Researcher: The target is an acetyltransferase (GNAT) family protein from Micrococcales.

Target sequence: MSSSLRPATLHVVERLWEERMRAQDGALSASEVSFVEWPRFTAAVIVDIGGSVLVAGPAEAIGCLHGLPRHELVDARAAESALVDLRPLLIGQALLGYADESTFTPAPAVHVVRRADRGAVEWAIAHCEPEDRDESGLSEMSTWFVAEDEGVPVAAAGYESWPRSVAHCGVAVGAEHRGRGLGRAAASGAVEHALREHTVAQWRSRDTNAASTRVGERLGFVRMGTQTAFELRT

Starting minibinder: MAKKKDLTLKEVKEVVAKKMKKHNPDFYENVLKKFKTKREVADHYILTSFSDSGENLLQRLVKYPDEEEEE

The two are predicted to dock like this:
Amino acid sequence: MSSSLRPATLHVVERLWEERMRAQDGALSASEVSFVEWPRFTAAVIVDIGGSVLVAGPAEAIGCLHGLPRHELVDARAAESALVDLRPLLIGQALLGYADESTFTPAPAVHVVRRADRGAVEWAIAHCEPEDRDESGLSEMSTWFVAEDEGVPVAAAGYESWPRSVAHCGVAVGAEHRGRGLGRAAASGAVEHALREHTVAQWRSRDTNAASTRVGERLGFVRMGTQTAFELRT
Amino acid sequence: MAKKKDLTLKEVKEVVAKKMKKHNPDFYENVLKKFKTKREVADHYILTSFSDSGENLLQRLVKYPDEEEEE
């Protein structure tokens, strides 16, 4: 079902990021770009939500980025060039997607999906690439679903609770089982469960991970923006 | 059941640095000097790690509320 996010969801997402970035309430709705100085912060973090940008960083990073138009702030290469005197290291850039009950699109019931305990999750992630296993964060969660292939848990998904009733989702699929809809199936169970107890689900995928981005899109996550982070080597 | 340790600032920095090693190798050497509170370390991690478990890690490493607020 194709739908747009509810206005309440948009407000929750804006409030979440205003809080995390220590921005003034309403900054994302009042200004195209807002800067927040964090005196001892060693990073520059740039968050785009719905076409409005929050930037957090030390004074010197804000000075480098001040005056850049929005389209350059969200362009990691342009922002990196602006930060050049601070010897920036791009930590990463990720797409921020959100789903609520209006947009969530459950996966077809073609795979066995079940609520899982830690043992099943650990089994599934043991067969993932080490990087995928570590970044997924699943071992640190407590609400999980697995998708099974012939009785074996081969994909896992779960969520953690963020402020403002946001469920932040994670997924991992065994390397030998990719491309078969198993990650989408596990994630569908996790998101359905999350939306019973949370206002909105969040799907964050690195810009270089098209597979993860597509899973989120097929589950009804609507892309609202990006998160970019640079470490500053000064 | 095991008691949750109240980690020192140095211990929190070491945990976060190990987890960030791949994507932010400079964190260990460049950033450890500047942070004066566990909250500053945790906030950096949540904004820069891109980990799907950053909030849970924060809750395990840093007592709530405001124990680590900047002086």

Modeller: All structures and outcomes here are computational predictions, not measurements.

Researcher: What would you expect from H23E/Y28D in the binder?

Modeller: Probably stronger binding, so this becomes the reference, the design to beat. H23 only grazes the target, and Y28, E23 and D28 have no lasting contact with it. Elsewhere, binder K22 gains a salt bridge to target D134, but the mutated residues' own contacts don't explain the gain.

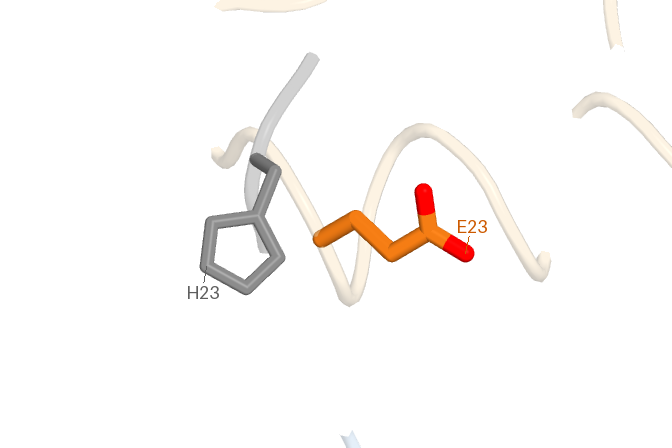
H23E, with no target residue near enough to draw; close-ups show old side chains gray, new ones orange and target residues blue. Throughout, dashed lines are the polar contacts of just the one model drawn; a bond that most other predictions lack is treated as absent in the text.

Researcher: After H44F/F50I/N56E, does the binder hold on more or less tightly?

Modeller: More tightly, the predictions suggest, making this the reference. In helix 3, F44 gives up histidine's hydrogen bonds to target T42 and E231 and rests against target F41 and A43, a plausible hydrophobic match. The smaller loop residue I50 keeps much of phenylalanine's contact along target G92 to A94 and adds a backbone hydrogen bond to target R204. E56 loses asparagine's hydrogen bonds to target E140 and E160. The credit can't be divided among them.

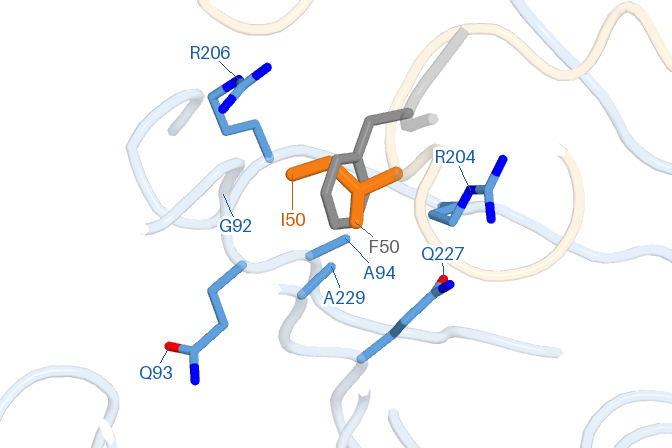
F50I among target G92, Q93, A94, R204, R206, Q227 and A229.

Researcher: I only have budget for improvements. Does F27E/S53K/E55V qualify?

Modeller: It doesn't; predicted binding is flat, and the reference stays. E27 puts a negative charge beside target E231. K53 swaps serine's hydrogen bond to target E160 for backbone bonds to target E135 and H168. V55 loses the salt bridge to target R20 but leans on target W162. Gains and losses may cancel.

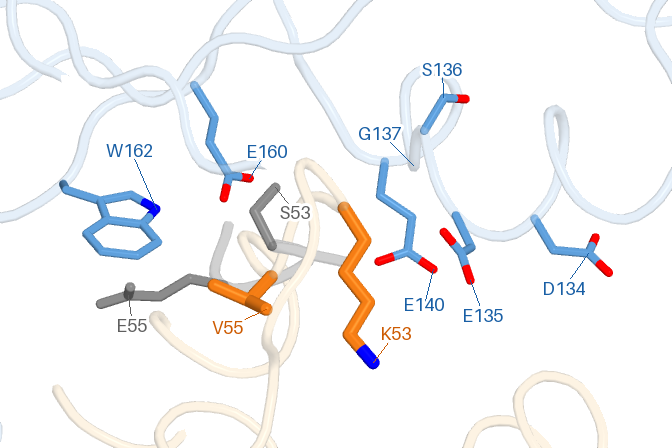
S53K/E55V near target E135, E140, E160 and W162.

Researcher: Does F27Y/E56N outperform the reference?

Modeller: No, it is predicted to underperform. Y27 lies against target E231 as phenylalanine does, and N56 restores hydrogen bonding to target E160. These contacts don't account for the decline.

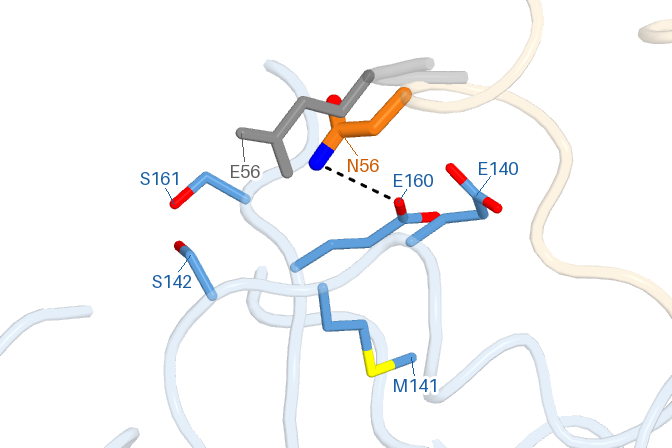
E56N beside target E140, M141, E160 and S161.

Researcher: What should I expect from A42V/L57F?

Modeller: Likely stronger binding, and both mutations enter the reference. Position 42, in helix 3, makes no lasting target contact with either residue. In helix 4, F57 reaches target E140, which leucine does not, while binder S51, D52 and S53 find new hydrogen bonds. The ring may help seat that loop, though valine could contribute indirectly.

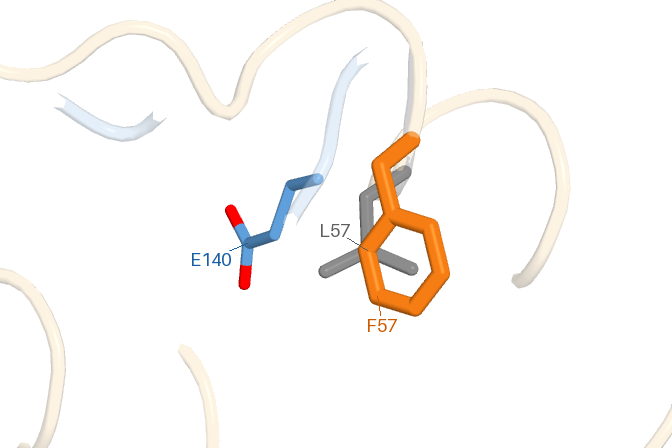
L57F next to target E140.

Researcher: Is binding tighter or looser after D28E/F44L?

Modeller: Much looser, by prediction. E28 still touches target R233 but loses the backbone hydrogen bond that D28 now makes to target E231. L44 keeps target F41 but no longer reaches A43. Leucine may fill that patch less well, though either mutation could be responsible.

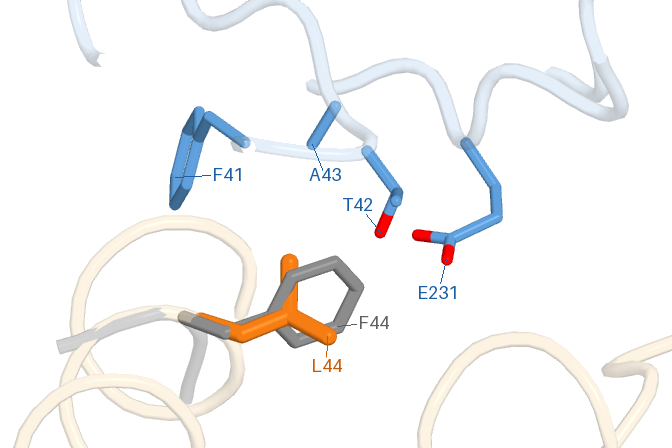
F44L with target F41, T42, A43 and E231.

Researcher: Would E23D/F27Y earn a place in my budget?

Modeller: No, computed binding goes down. In the reference, E23 in helix 1 forms a salt bridge and a backbone hydrogen bond with target R206. D23 loses both, perhaps because it is a carbon shorter. Y27 merely brushes target L89 and E231. F27Y has now appeared in two losing variants, though never alone.

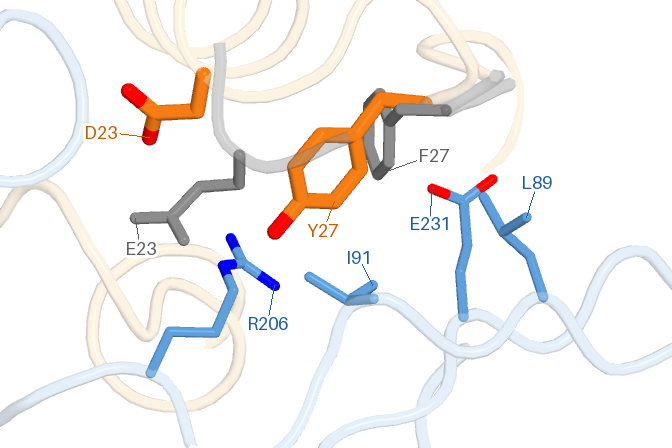
E23D/F27Y near target L89, I91, R206 and E231.

Researcher: Does V31H/E56K beat the reference?

Modeller: No, its predicted binding is weaker. V31, in helix 2, nestles against target T42, E231 and R233. H31 gains a hydrogen bond to that glutamate but loses the backbone bond to the threonine. K56 removes a like-charge pairing with target E160, yet forms no salt bridge. The site at 31 may prefer a compact side chain.

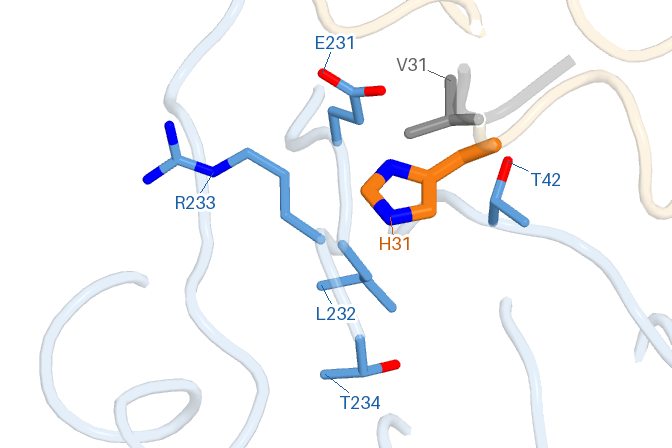
V31H among target T42, E231, L232 and R233.

Researcher: What would you predict for M20W/K22Y/K34S?

Modeller: Far weaker binding. W20 touches target I91 as methionine does, Y22 nearly loses lysine's contact with target D134, and S34 trades contact with target T42 for a hydrogen bond to the backbone of target R40. Binder E23 also loses its hold on target R206. Bulky tryptophan might displace helix 1, but this step doesn't isolate it.

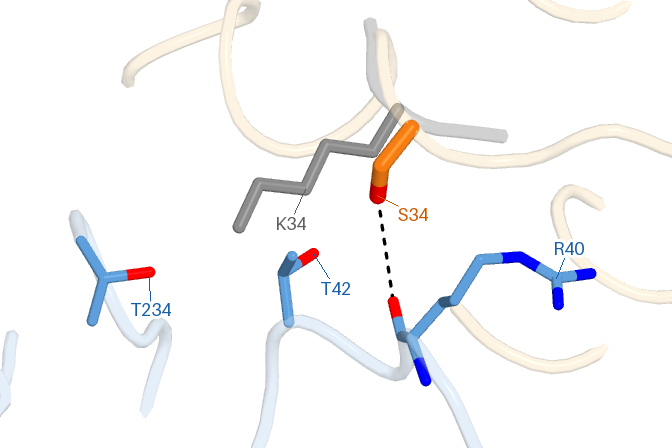
K34S near target R40, T42 and T234.

Researcher: After R39Q/S49R/S51E, is the grip firmer or weaker?

Modeller: Weaker in the model, and the binder shifts position. Residue 39 has no stable target contact either way. R49 forms a salt bridge with target E140 but loses serine's backbone bond to target Q227. E51 turns a hydrogen bond with target R206 into a salt bridge, while binder E23 loses its own to that arginine. The new charge pairs may come at the expense of the existing fit.

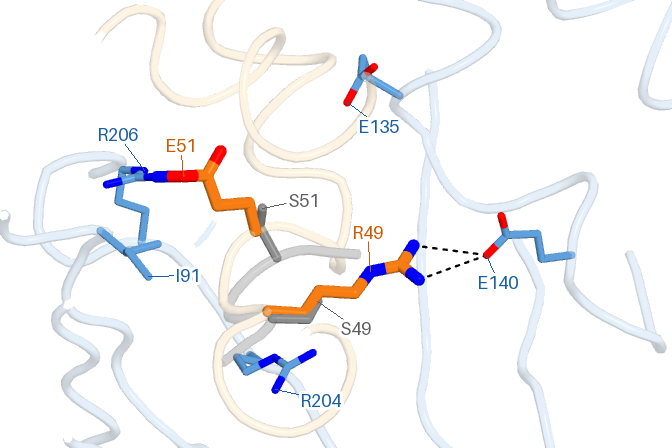
S49R/S51E with target E135, E140, R204 and R206.

Researcher: Does N24Y/V31Y qualify as an improvement?

Modeller: It doesn't; predicted binding falls sharply. Y24 reaches target L89, I91 and E231 but gives up asparagine's hydrogen bond to the backbone of target L90. Y31 loses target R233 and, like histidine, the backbone bond to target T42. That again suggests rings fit poorly at 31, although both were paired with other mutations.

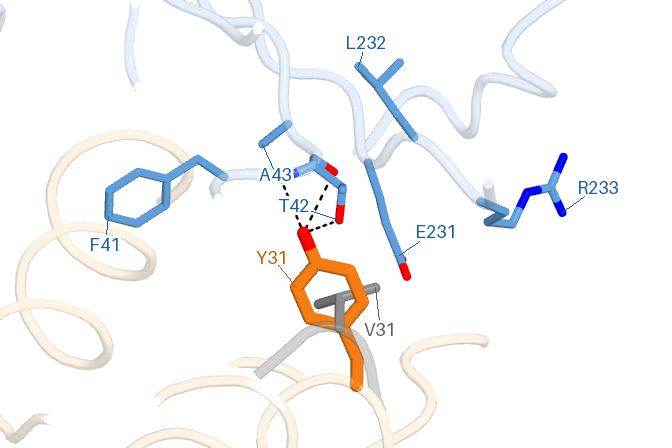
V31Y among target F41, T42, E231 and R233.

Researcher: Does L47Y/T48V/I50H do better than the reference?

Modeller: No, it is predicted to do far worse. L47, in helix 3, sits against target R20, M21, W38 and F41. Y47 loses the methionine contact and adds hydrogen bonds to target R20 and R22. V48 keeps threonine's contacts with target I91 and A229. H50 bonds to the backbone of target Q227 but loses target R204 and R206. Polar rings may suit these sites less well than aliphatic chains.

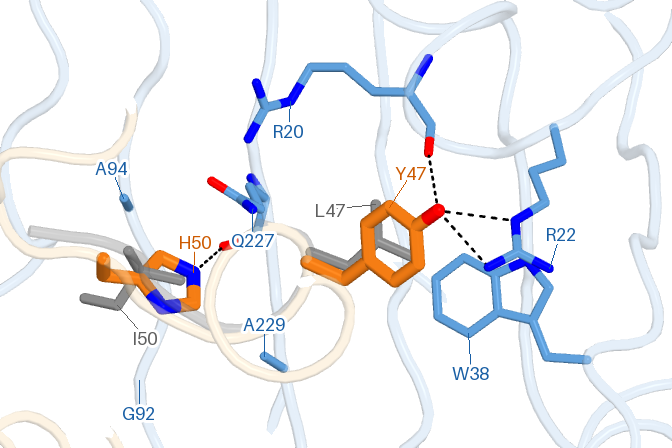
L47Y/I50H near target R20, R22, W38, G92, A94 and Q227.

Researcher: What do you expect of F44Q/I50F?

Modeller: Much weaker binding, most likely. Q44 hydrogen-bonds to target T42 but, like leucine, misses target A43. F50 touches more of the target than isoleucine yet lacks its backbone bond to target R204, and binder E23 loses target R206. This largely reverses the earlier gainful changes at 44 and 50, supporting F44 and I50 as a pair.

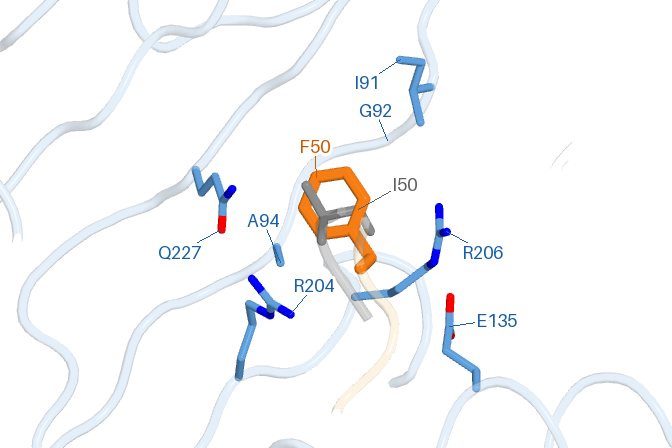
I50F among target I91, G92, A94, R204, R206 and Q227.

Researcher: Does I46V/E56K tighten or loosen binding?

Modeller: Apparently neither; predicted binding is about level, so the reference stands. V46 keeps isoleucine's backbone bond to target R20. K56 keeps the one to target E160 and adds a hydrogen bond to the backbone of target S161. Charge reversal seems tolerable here, pointing to V31H as the likelier cause of the earlier loss.

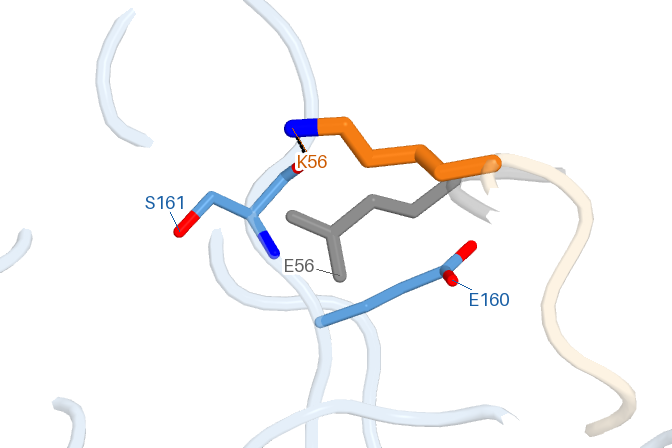
E56K beside target E160 and S161.

Researcher: Is K22Y/L47M/S53R worth my budget?

Modeller: No, computed binding is about the same. Y22 leaves target D134 and skims target E131 and D132. M47 keeps the hydrophobic contacts with target M21, W38 and F41 and adds V45. R53 stays by target G137 and H168 but loses serine's bond to target S136. K22Y therefore seems unlikely to explain the earlier large drop by itself.

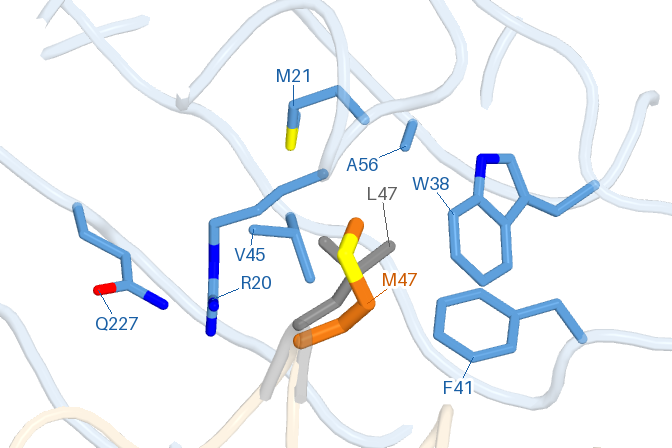
L47M among target R20, M21, W38, F41, V45 and Q227.

Researcher: Which design is best overall?

Modeller: The reference from step five, carrying H23E/Y28D/A42V/H44F/F50I/N56E/L57F. It is predicted to bind far better than the start, with a confidently modelled interface.

Final sequence: MAKKKDLTLKEVKEVVAKKMKKENPDFDENVLKKFKTKREVVDFYILTSISDSGEEFLQRLVKYPDEEEEE

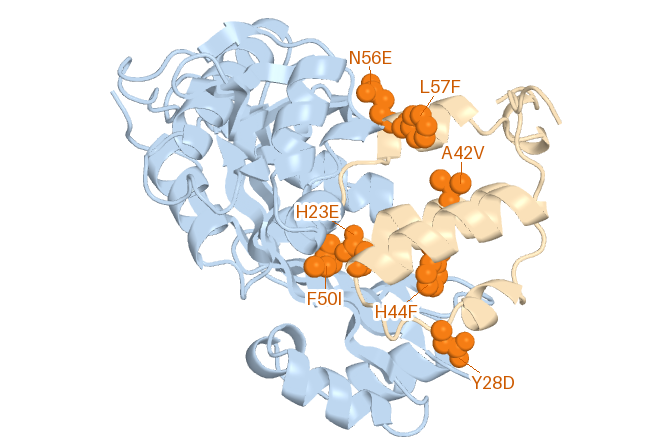
The final complex, with the target pale blue, the binder pale orange and side chains that differ from the start as orange spheres.

Researcher: So what does this target want from a binder?

Modeller: The predictions favor a fitted hydrophobic centre: phenylalanine at binder 44 against target F41 and A43, leucine or methionine at 47 by target M21 and W38, and isoleucine at 50 by target G92 and A94. Around it, they favor glutamate at 23 reaching target R206, asparagine at 24 bonding to the backbone of target L90, aspartate at 28 and compact valine at 31 near target E231 and R233, serines at 49 and 51, and phenylalanine at 57 on target E140.

Binder positions 22, 46, 53 and 56 look more tolerant. The predictions argue against rings at 31 and 50, tyrosine at 27 or 47, leucine or glutamine at 44, a shorter acid at 23, and long charged residues at 49 and 51. Every step combines mutations, so these preferences are inferences, but added hydrogen bonds and salt bridges repeatedly fail to pay when existing contacts are lost.